A glutamine stands out from a helix of HypA, a hydrogenase maturation factor from Catellatospora, offering an amide that can both donate and accept hydrogen bonds. That helix and a neighbouring strand form the target site for the nanobody followed here.

Target sequence: MHEIGLCESILAAVRQRAEGRAVDRLKVRIGVRHGVAEPALRDGFALVATGTTADGAQIELVTVPARVVCGGCGHEGETLALPAICGECGSARVTVSGGDDLILEELHLIDRAVR

Starting nanobody: EVQLVESGGGVVQPGGSLRLSCAASGFTISDHNMSWVRQAPGKGPEWVSSIMAPGGIKLYADSVKGRFTISRDNSKNTLYLQMNSLRPEDTALYYCAKEREGTASLDYSSQGTLVTVSS

A model of the two together, with the target as the first chain:
């Protein structure tokens, strides 16, 4: 499943930035062209994070749309739906760009507060 | 032999844009974590942005988030930094770097290109 590979990449970035500190929550922006369902990505991250300092961290996922340019009518727009269709004329003759980024946008760490 | 050669620096007014390029030779940039670092006059180095080898996940310092975009073109073995909405505090020597495997430490860097933001 390609979701696990993405989750391992996210974990690697989290661990590198956290530098051994425990992770409370993180926010990831993911382009729609990765083709993953949010529940599958959330479950996959929980799996790969098990036993690491990111174990139990909450992951917020924000899906980023792709751009479309219609070859039929020339309309330019955005889509969260794949396969992409022109929102103006319904043509499937579209050029899709963007929507392939993966960004660790926020990382929130747990303080080592001990009484 | 590993080389990183950057370009695209210059003088720009506040609110302006620049795109920095960093051409790599002697290694494949998609196999390594790559970073942009800047150093303002009289200050220590400040990490700006990274793109991670597996999956291409991108990270940004809070000071540039929403204004700068890191990217790479694997066919040209080149790393980019698109800098928009530039501010005077972005004035610095900018250089690209290859991160050491498994850490945020740098093992190779370019010489740097100066970006000056002033009116």
């Amino acid at each position: 499943m390609h979701e696990i590979g993405l989750c391992e990449s996210i974990l690697a970035a989290v661990r590198q930035r956290a530098e051994g500190r425990a992770v409370d929550r993180l926010k990831v922006r993911i382009g729609v062209r990765h083709g993953v369902a949010e529940p599958a990505l959330r479950d996959g991250f929980a799996l790969v994070a098990t036993g690491t300092t990111a174990d139990g961290a909450q992951i917020e996922l924000v899906t980023v749309p792709a751009r479309v340019v219609c070859g039929g009518c020339g309309h330019e727009g955005e889509t969260l739906a794949l396969p992409a269709i022109c929102g103006e004329c319904g043509s499937a003759r579209v050029t899709v760009s963007g929507g392939d980024d993966l960004i660790l946008e926020e990382l929130h760490l747990i303080d080592r507060a001990v009484r | 032999e590993v080389q990183l050669v950057e370009s695209g620096g210059g003088v720009v007014q506040p609110g302006g844009s620049l795109r920095l390029s960093c051409a790599a030779s002697g290694f494949t940039i998609s196999d390594h974590n790559m970073s942009w670092v800047r150093q303002a006059p009289g200050k220590g180095p400040e990490w700006v942005s990274s793109i991670m080898a597996p999956g291409g996940i991108k990270l940004y310092a809070d000071s540039v988030k929403g204004r700068f975009t890191i990217s790479r073109d694997n066919s040209k073995n080149t790393l980019y930094l698109q800098m928009n909405s530039l501010r005077p505090e972005d004035t610095a020597l900018y250089y690209c770097a290859k991160e050491r495997e498994g850490t945020a430490s740098l093992d190779y860097s370019s010489q740097g290109t100066l970006v000056t933001v002033s009116s």

All structures and binding changes here are computed, not measured in the lab. Residues are numbered sequentially along each chain, not by an antibody scheme.

The glutamine is target Q16. At the start, binder N33 and E99 hydrogen-bond to it, while binder M52 rests against it and target A13. Binder I57 and L59 reach across both helix and strand. Binder K58 pairs its backbone with target L102 and L104 and forms a salt bridge with target D101. Each mutant is made from the best design so far, called the parent, and compared with it.

The G55S, E99H, T103Y form of the binder is predicted to grip the target far less tightly. It cannot be placed reliably, so only the parent's contacts offer clues. Binder E99 hydrogen-bonds to target Q16, which histidine may not reproduce, and binder G55 lies near target S9 and L102, where a side chain may not fit.

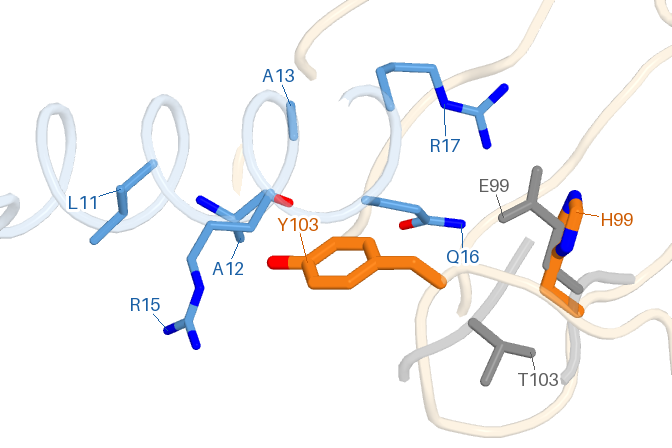
T103Y and E99H laid onto the parent's pose near target A13, Q16 and R17, with old side chains gray, new ones orange and target residues blue. Here and below, any dashes link polar atoms that lie close in one sampled model; some don't hold up in repeat predictions, and the text doesn't count them.

With T103S, A104P and L106P, the binder is expected to bind more readily, and this mutant becomes the parent. Binder A104 only grazes target Q16, whereas proline settles against it. Binder S103 and P106 make no lasting contact. Proline restricts the backbone, so a stiffer loop may contribute alongside the new packing.

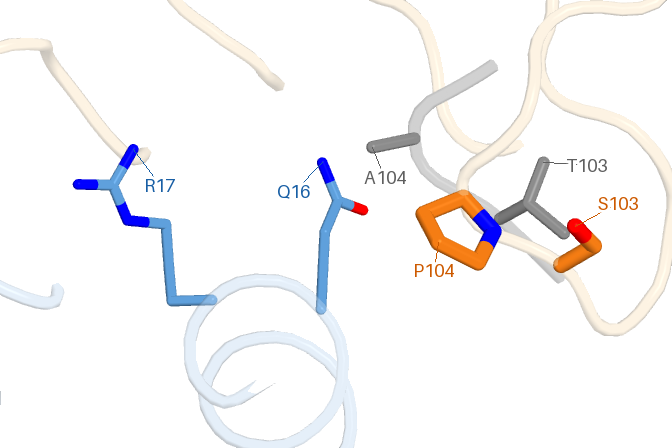
A104P and T103S beside target Q16 and R17.

The P54L, I57V variant is modelled to bind more tightly than the parent and is carried forward. Binder position 54 trades a backbone hydrogen bond to target S9 for leucine packing on that serine. The smaller V57 keeps target S9, A13 and L102 but gives up I10, I103 and L104. Since valine sheds contacts, leucine is the likelier source of the gain, though neither is tested alone.

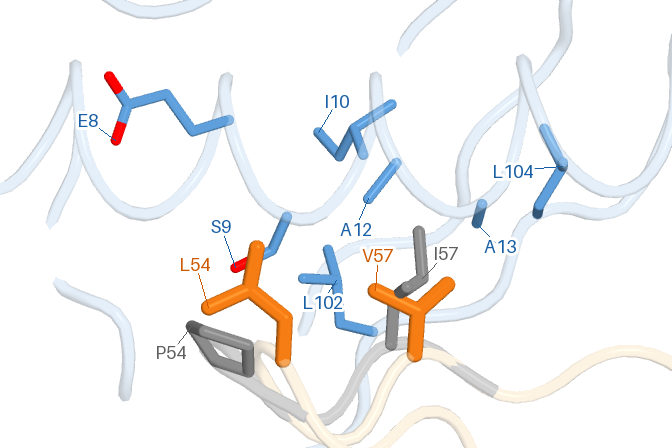
I57V and P54L with target S9, I10, A13 and L102.

For G55Q with K58F, the predicted verdict is a large loss. No dependable pose emerges. Phenylalanine cannot replace the salt bridge from binder K58 to target D101, and glutamine at binder position 55 may crowd target S9 and L102.

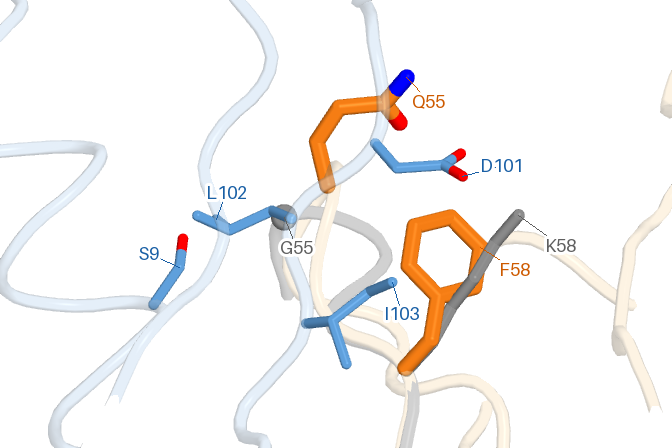
K58F and G55Q laid onto the parent's pose near target S9, D101, L102 and I103.

The S30G, L54P, R100I form is computed to grip less tightly, so the parent stays. Binder positions 30 and 100 make no steady contact before or after. Proline recovers its backbone hydrogen bond to target S9, but the leucine packing goes, as does the contact of binder M52 with target Q16. Packing may matter more here than the hydrogen bonds gained.

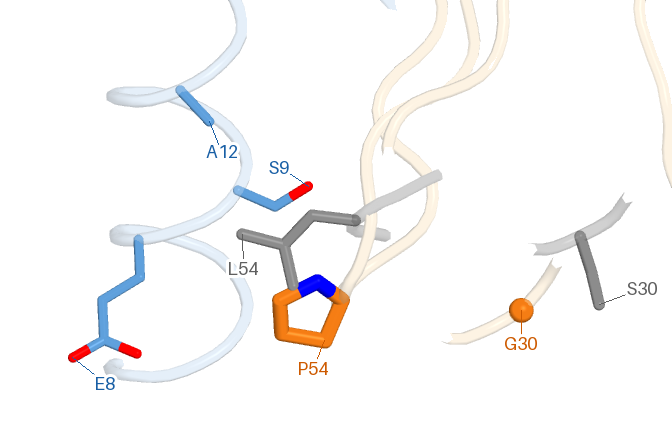
L54P and S30G, shown with target E8, S9 and A12.

Given V57I and P106L, the binder is predicted to bind much less readily. The contacts do not explain this: isoleucine adds packing on target I10, I103 and L104, and binder position 106 stays off the target. One possibility is that P106 helps shape its loop without touching the target.

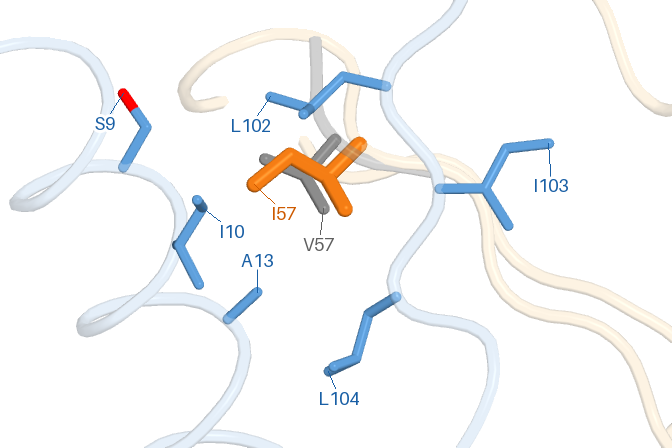
V57I among target S9, I10, A13, L102, I103 and L104.

The N33S, M52H, K58L variant is expected to bind far less tightly than the parent. It has no trustworthy placement. In the parent, binder N33 and M52 hold target Q16 while K58 pairs with target D101, so these substitutions probably weaken both sides of the site at once.

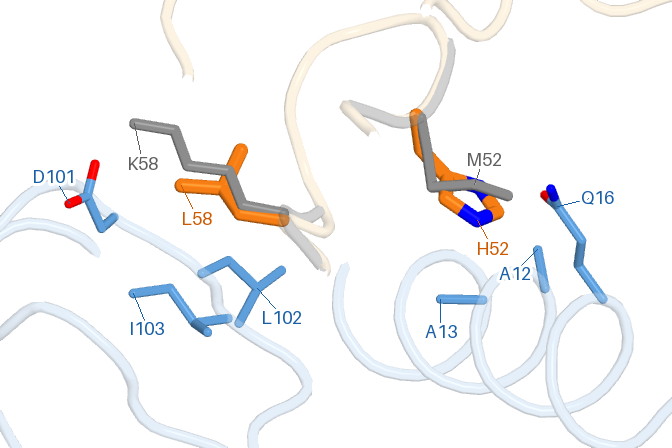
M52H and K58L laid onto the parent's pose near target A13, Q16 and D101.

For M52Y with P104N, the computed verdict is neutral, and the parent is kept. Tyrosine preserves methionine's packing on target A13 and Q16 and adds a hydrogen bond to target R17. Binder N104 hydrogen-bonds to target Q16 and E19, where this parent's proline only brushes Q16. New polar contacts must pay for displacing water, which may be why they bring no net gain.

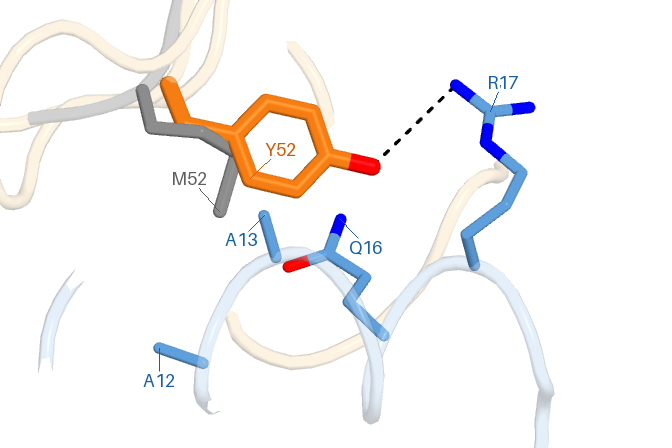
M52Y beside target A12, A13, Q16 and R17.

The G56K, K58N, E99R form is predicted to grip far less tightly. Its position on the target is unresolved. Asparagine removes the charge facing target D101, and arginine replaces a hydrogen-bond acceptor for target Q16 with a long donor. Lysine also adds bulk where binder G56 skims target L102. Any of these could contribute.

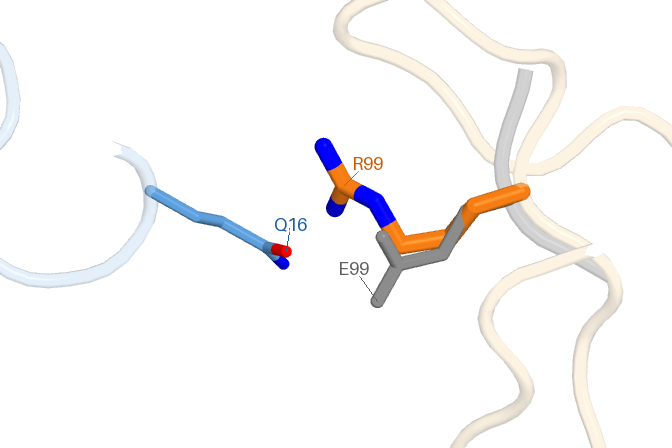
E99R laid onto the parent's pose near target Q16.

Carrying N33Q, M52T and L59I, the binder is modelled to bind much less readily. Binder Q33 still hydrogen-bonds to target Q16, but the short T52 no longer reaches that residue, and binder E99 loses its bond to it. Binder I59 leans toward the helix and leaves target L104. Side chains that branch close to the backbone may lack the reach needed here.

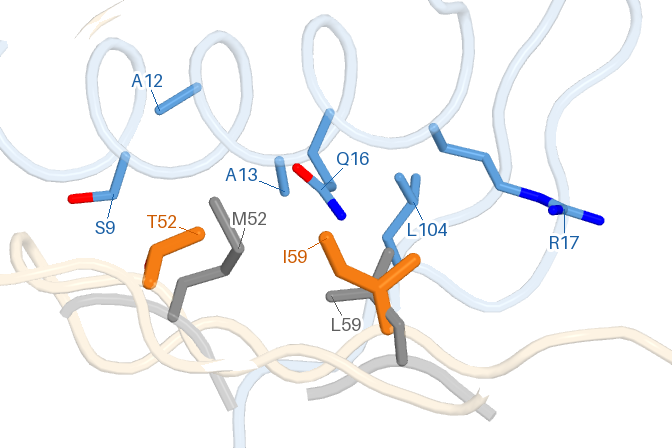
L59I and M52T with target A12, A13, Q16, R17 and L104.

The V57I, R100K, G102Y variant is predicted to bind more tightly than the parent and takes its place. Isoleucine adds packing on target I10. Binder K100 and Y102 come within light contact of target Q16, Y102 also brushes target E19, and binder P104 gains packing on target R17. V57I has now appeared in both a gain and a large loss, which points to P106L as the earlier culprit without proving it.

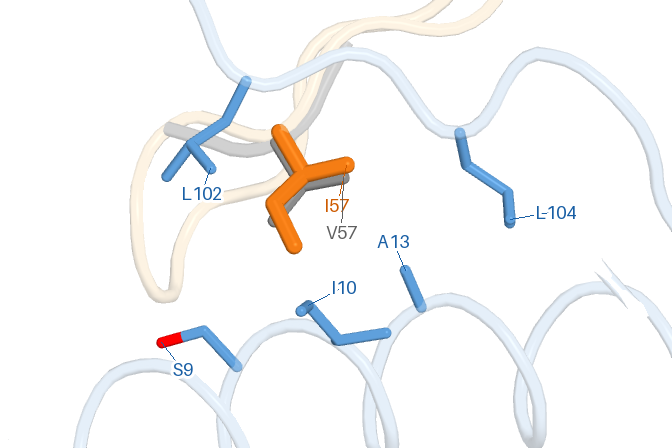
V57I among target S9, I10, A13, L102 and L104.

For M52W, L59V and P104S, the modelled verdict is a large loss. No reliable complex is found. Tryptophan may be too large for methionine's place on target A13 and Q16, and valine too short to span target R17 and L104. Serine gives up the proline ring that lies against target Q16, R17 and E19.

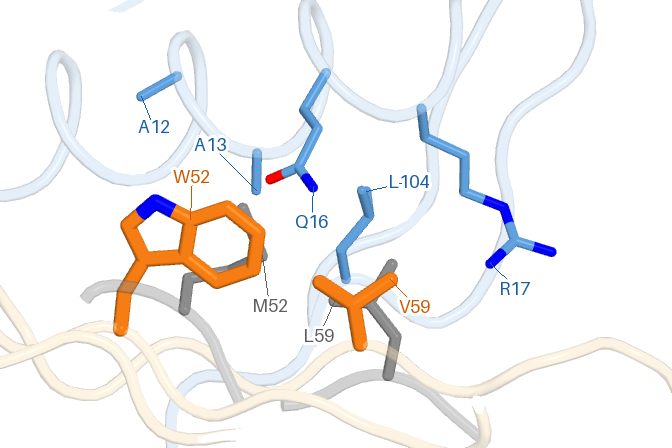
M52W and L59V laid onto the parent's pose near target A13, Q16, R17 and L104.

The M52I, L54P, Y102G form is expected to grip far less tightly. Isoleucine keeps target A13 but loses Q16, proline again swaps packing on target S9 for a backbone hydrogen bond, and glycine removes tyrosine's light contacts. Target R17 also loses its hydrogen bond from binder S50 and its salt bridge with binder E99, suggesting a looser hold along the helix.

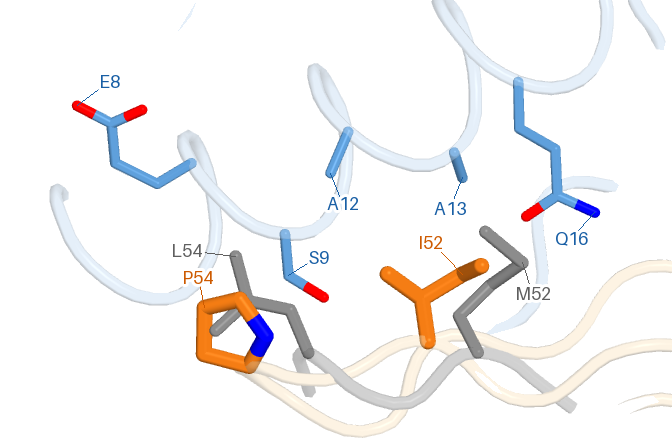
M52I and L54P with target S9, A12, A13 and Q16.

With G56P, L59F and S103M, the binder is computed to bind much less readily. In this parent, binder S103 hydrogen-bonds to target Q16 and E19, and methionine keeps neither bond. Phenylalanine touches more of the helix than leucine does, yet binder Y60 loses target I103, so the ring may displace its neighbours. Binder P56, like the glycine before it, only skims target L102.

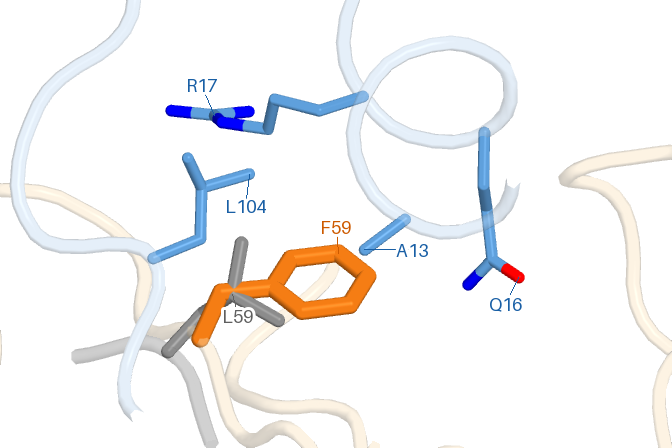
L59F beside target A13, Q16, R17 and L104.

The N33L, G55A, Y102E variant is predicted to bind far less tightly than the parent. Leucine presses on target Q16 while binder E99 loses its hydrogen bond there, plausibly a poor exchange for an amide. Alanine adds no packing, and its neighbour L54 comes off target S9. Binder E102 makes no steady contact, perhaps because target E19 repels it.

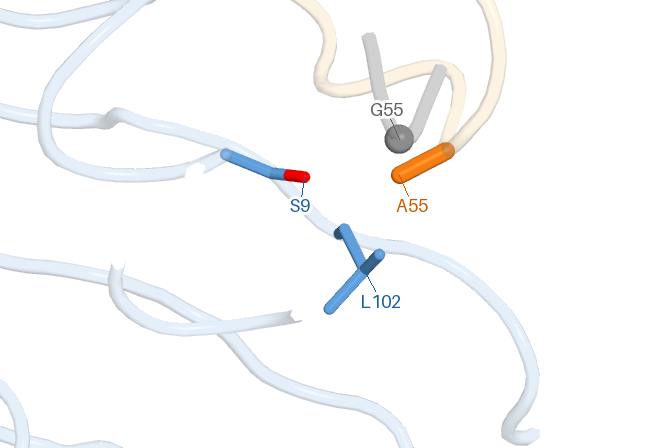
G55A near target S9 and L102.

For N33W with L59F, the predicted verdict is a large loss. The mutant settles into no credible pose. Binder N33 sits at the edge of target Q16 and binder L59 fits against target R17 and L104, so large rings may overfill either space.

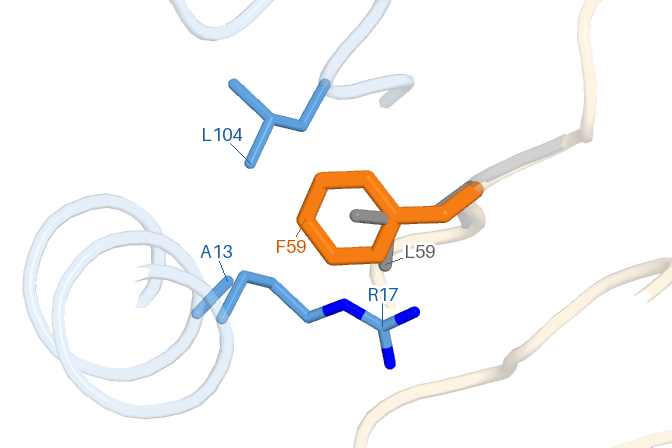
L59F laid onto the parent's pose near target A13, R17 and L104.

The L59Y, P104Y form is modelled to grip far less tightly. Its new contacts cannot be read with confidence. Binder L59 and P104 both lie against target R17 in the parent, so the tyrosines may crowd that arginine, and losing proline may also loosen the loop.

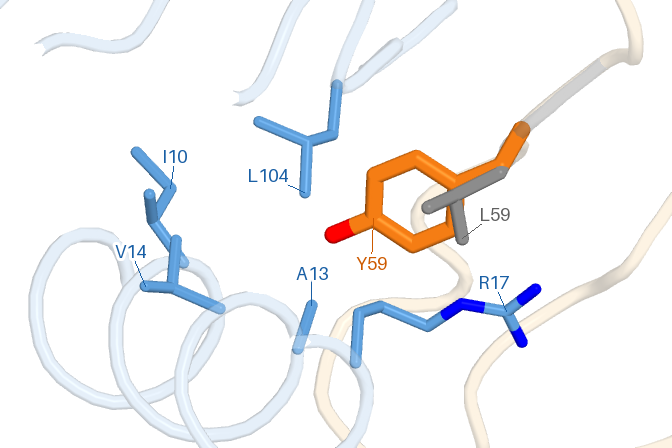
L59Y laid onto the parent's pose near target A13, V14, R17 and L104.

The best design overall is the parent established by V57I, R100K and G102Y. It differs from the start by P54L, R100K, G102Y, T103S, A104P and L106P, with position 57 back at isoleucine. It is predicted to bind far better than the starting nanobody, and its interface is modelled with confidence.

Final nanobody: EVQLVESGGGVVQPGGSLRLSCAASGFTISDHNMSWVRQAPGKGPEWVSSIMALGGIKLYADSVKGRFTISRDNSKNTLYLQMNSLRPEDTALYYCAKEKEYSPSPDYSSQGTLVTVSS

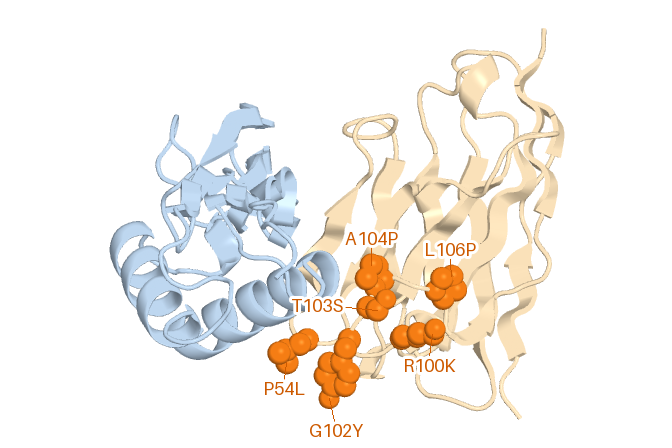
The whole final complex, with the target pale blue, the binder pale orange and side chains that differ from the start as orange spheres.

The predictions favor a binder that holds the target's strand and helix together, although every mutant combines substitutions, so preferences at single positions are inferences. Along the strand, they favor lysine at binder position 58, pairing with the target backbone and with the charge of target D101. Binder Y60 packs on target I103 alongside it, and binder K65 bonds to the backbone of target E105. Between strand and helix, medium aliphatic side chains suit the binder: isoleucine or valine at 57 and leucine at 59.

On the helix, the predictions favor binder L54 against target S9, and a side chain at binder position 52 that reaches both target A13 and Q16, as methionine and tyrosine do. Target Q16, R17 and E19 call for polar partners, supplied by binder S50, E99 and S103, with binder P104 packed beside them and P106 possibly steadying the loop.

The changes to avoid in the binder are those that recur in large predicted losses: removing the charge of K58 or E99, replacing N33, giving G55 or G56 a side chain, putting threonine or isoleucine at 52, and exchanging L59 for a ring or a side chain that branches near the backbone.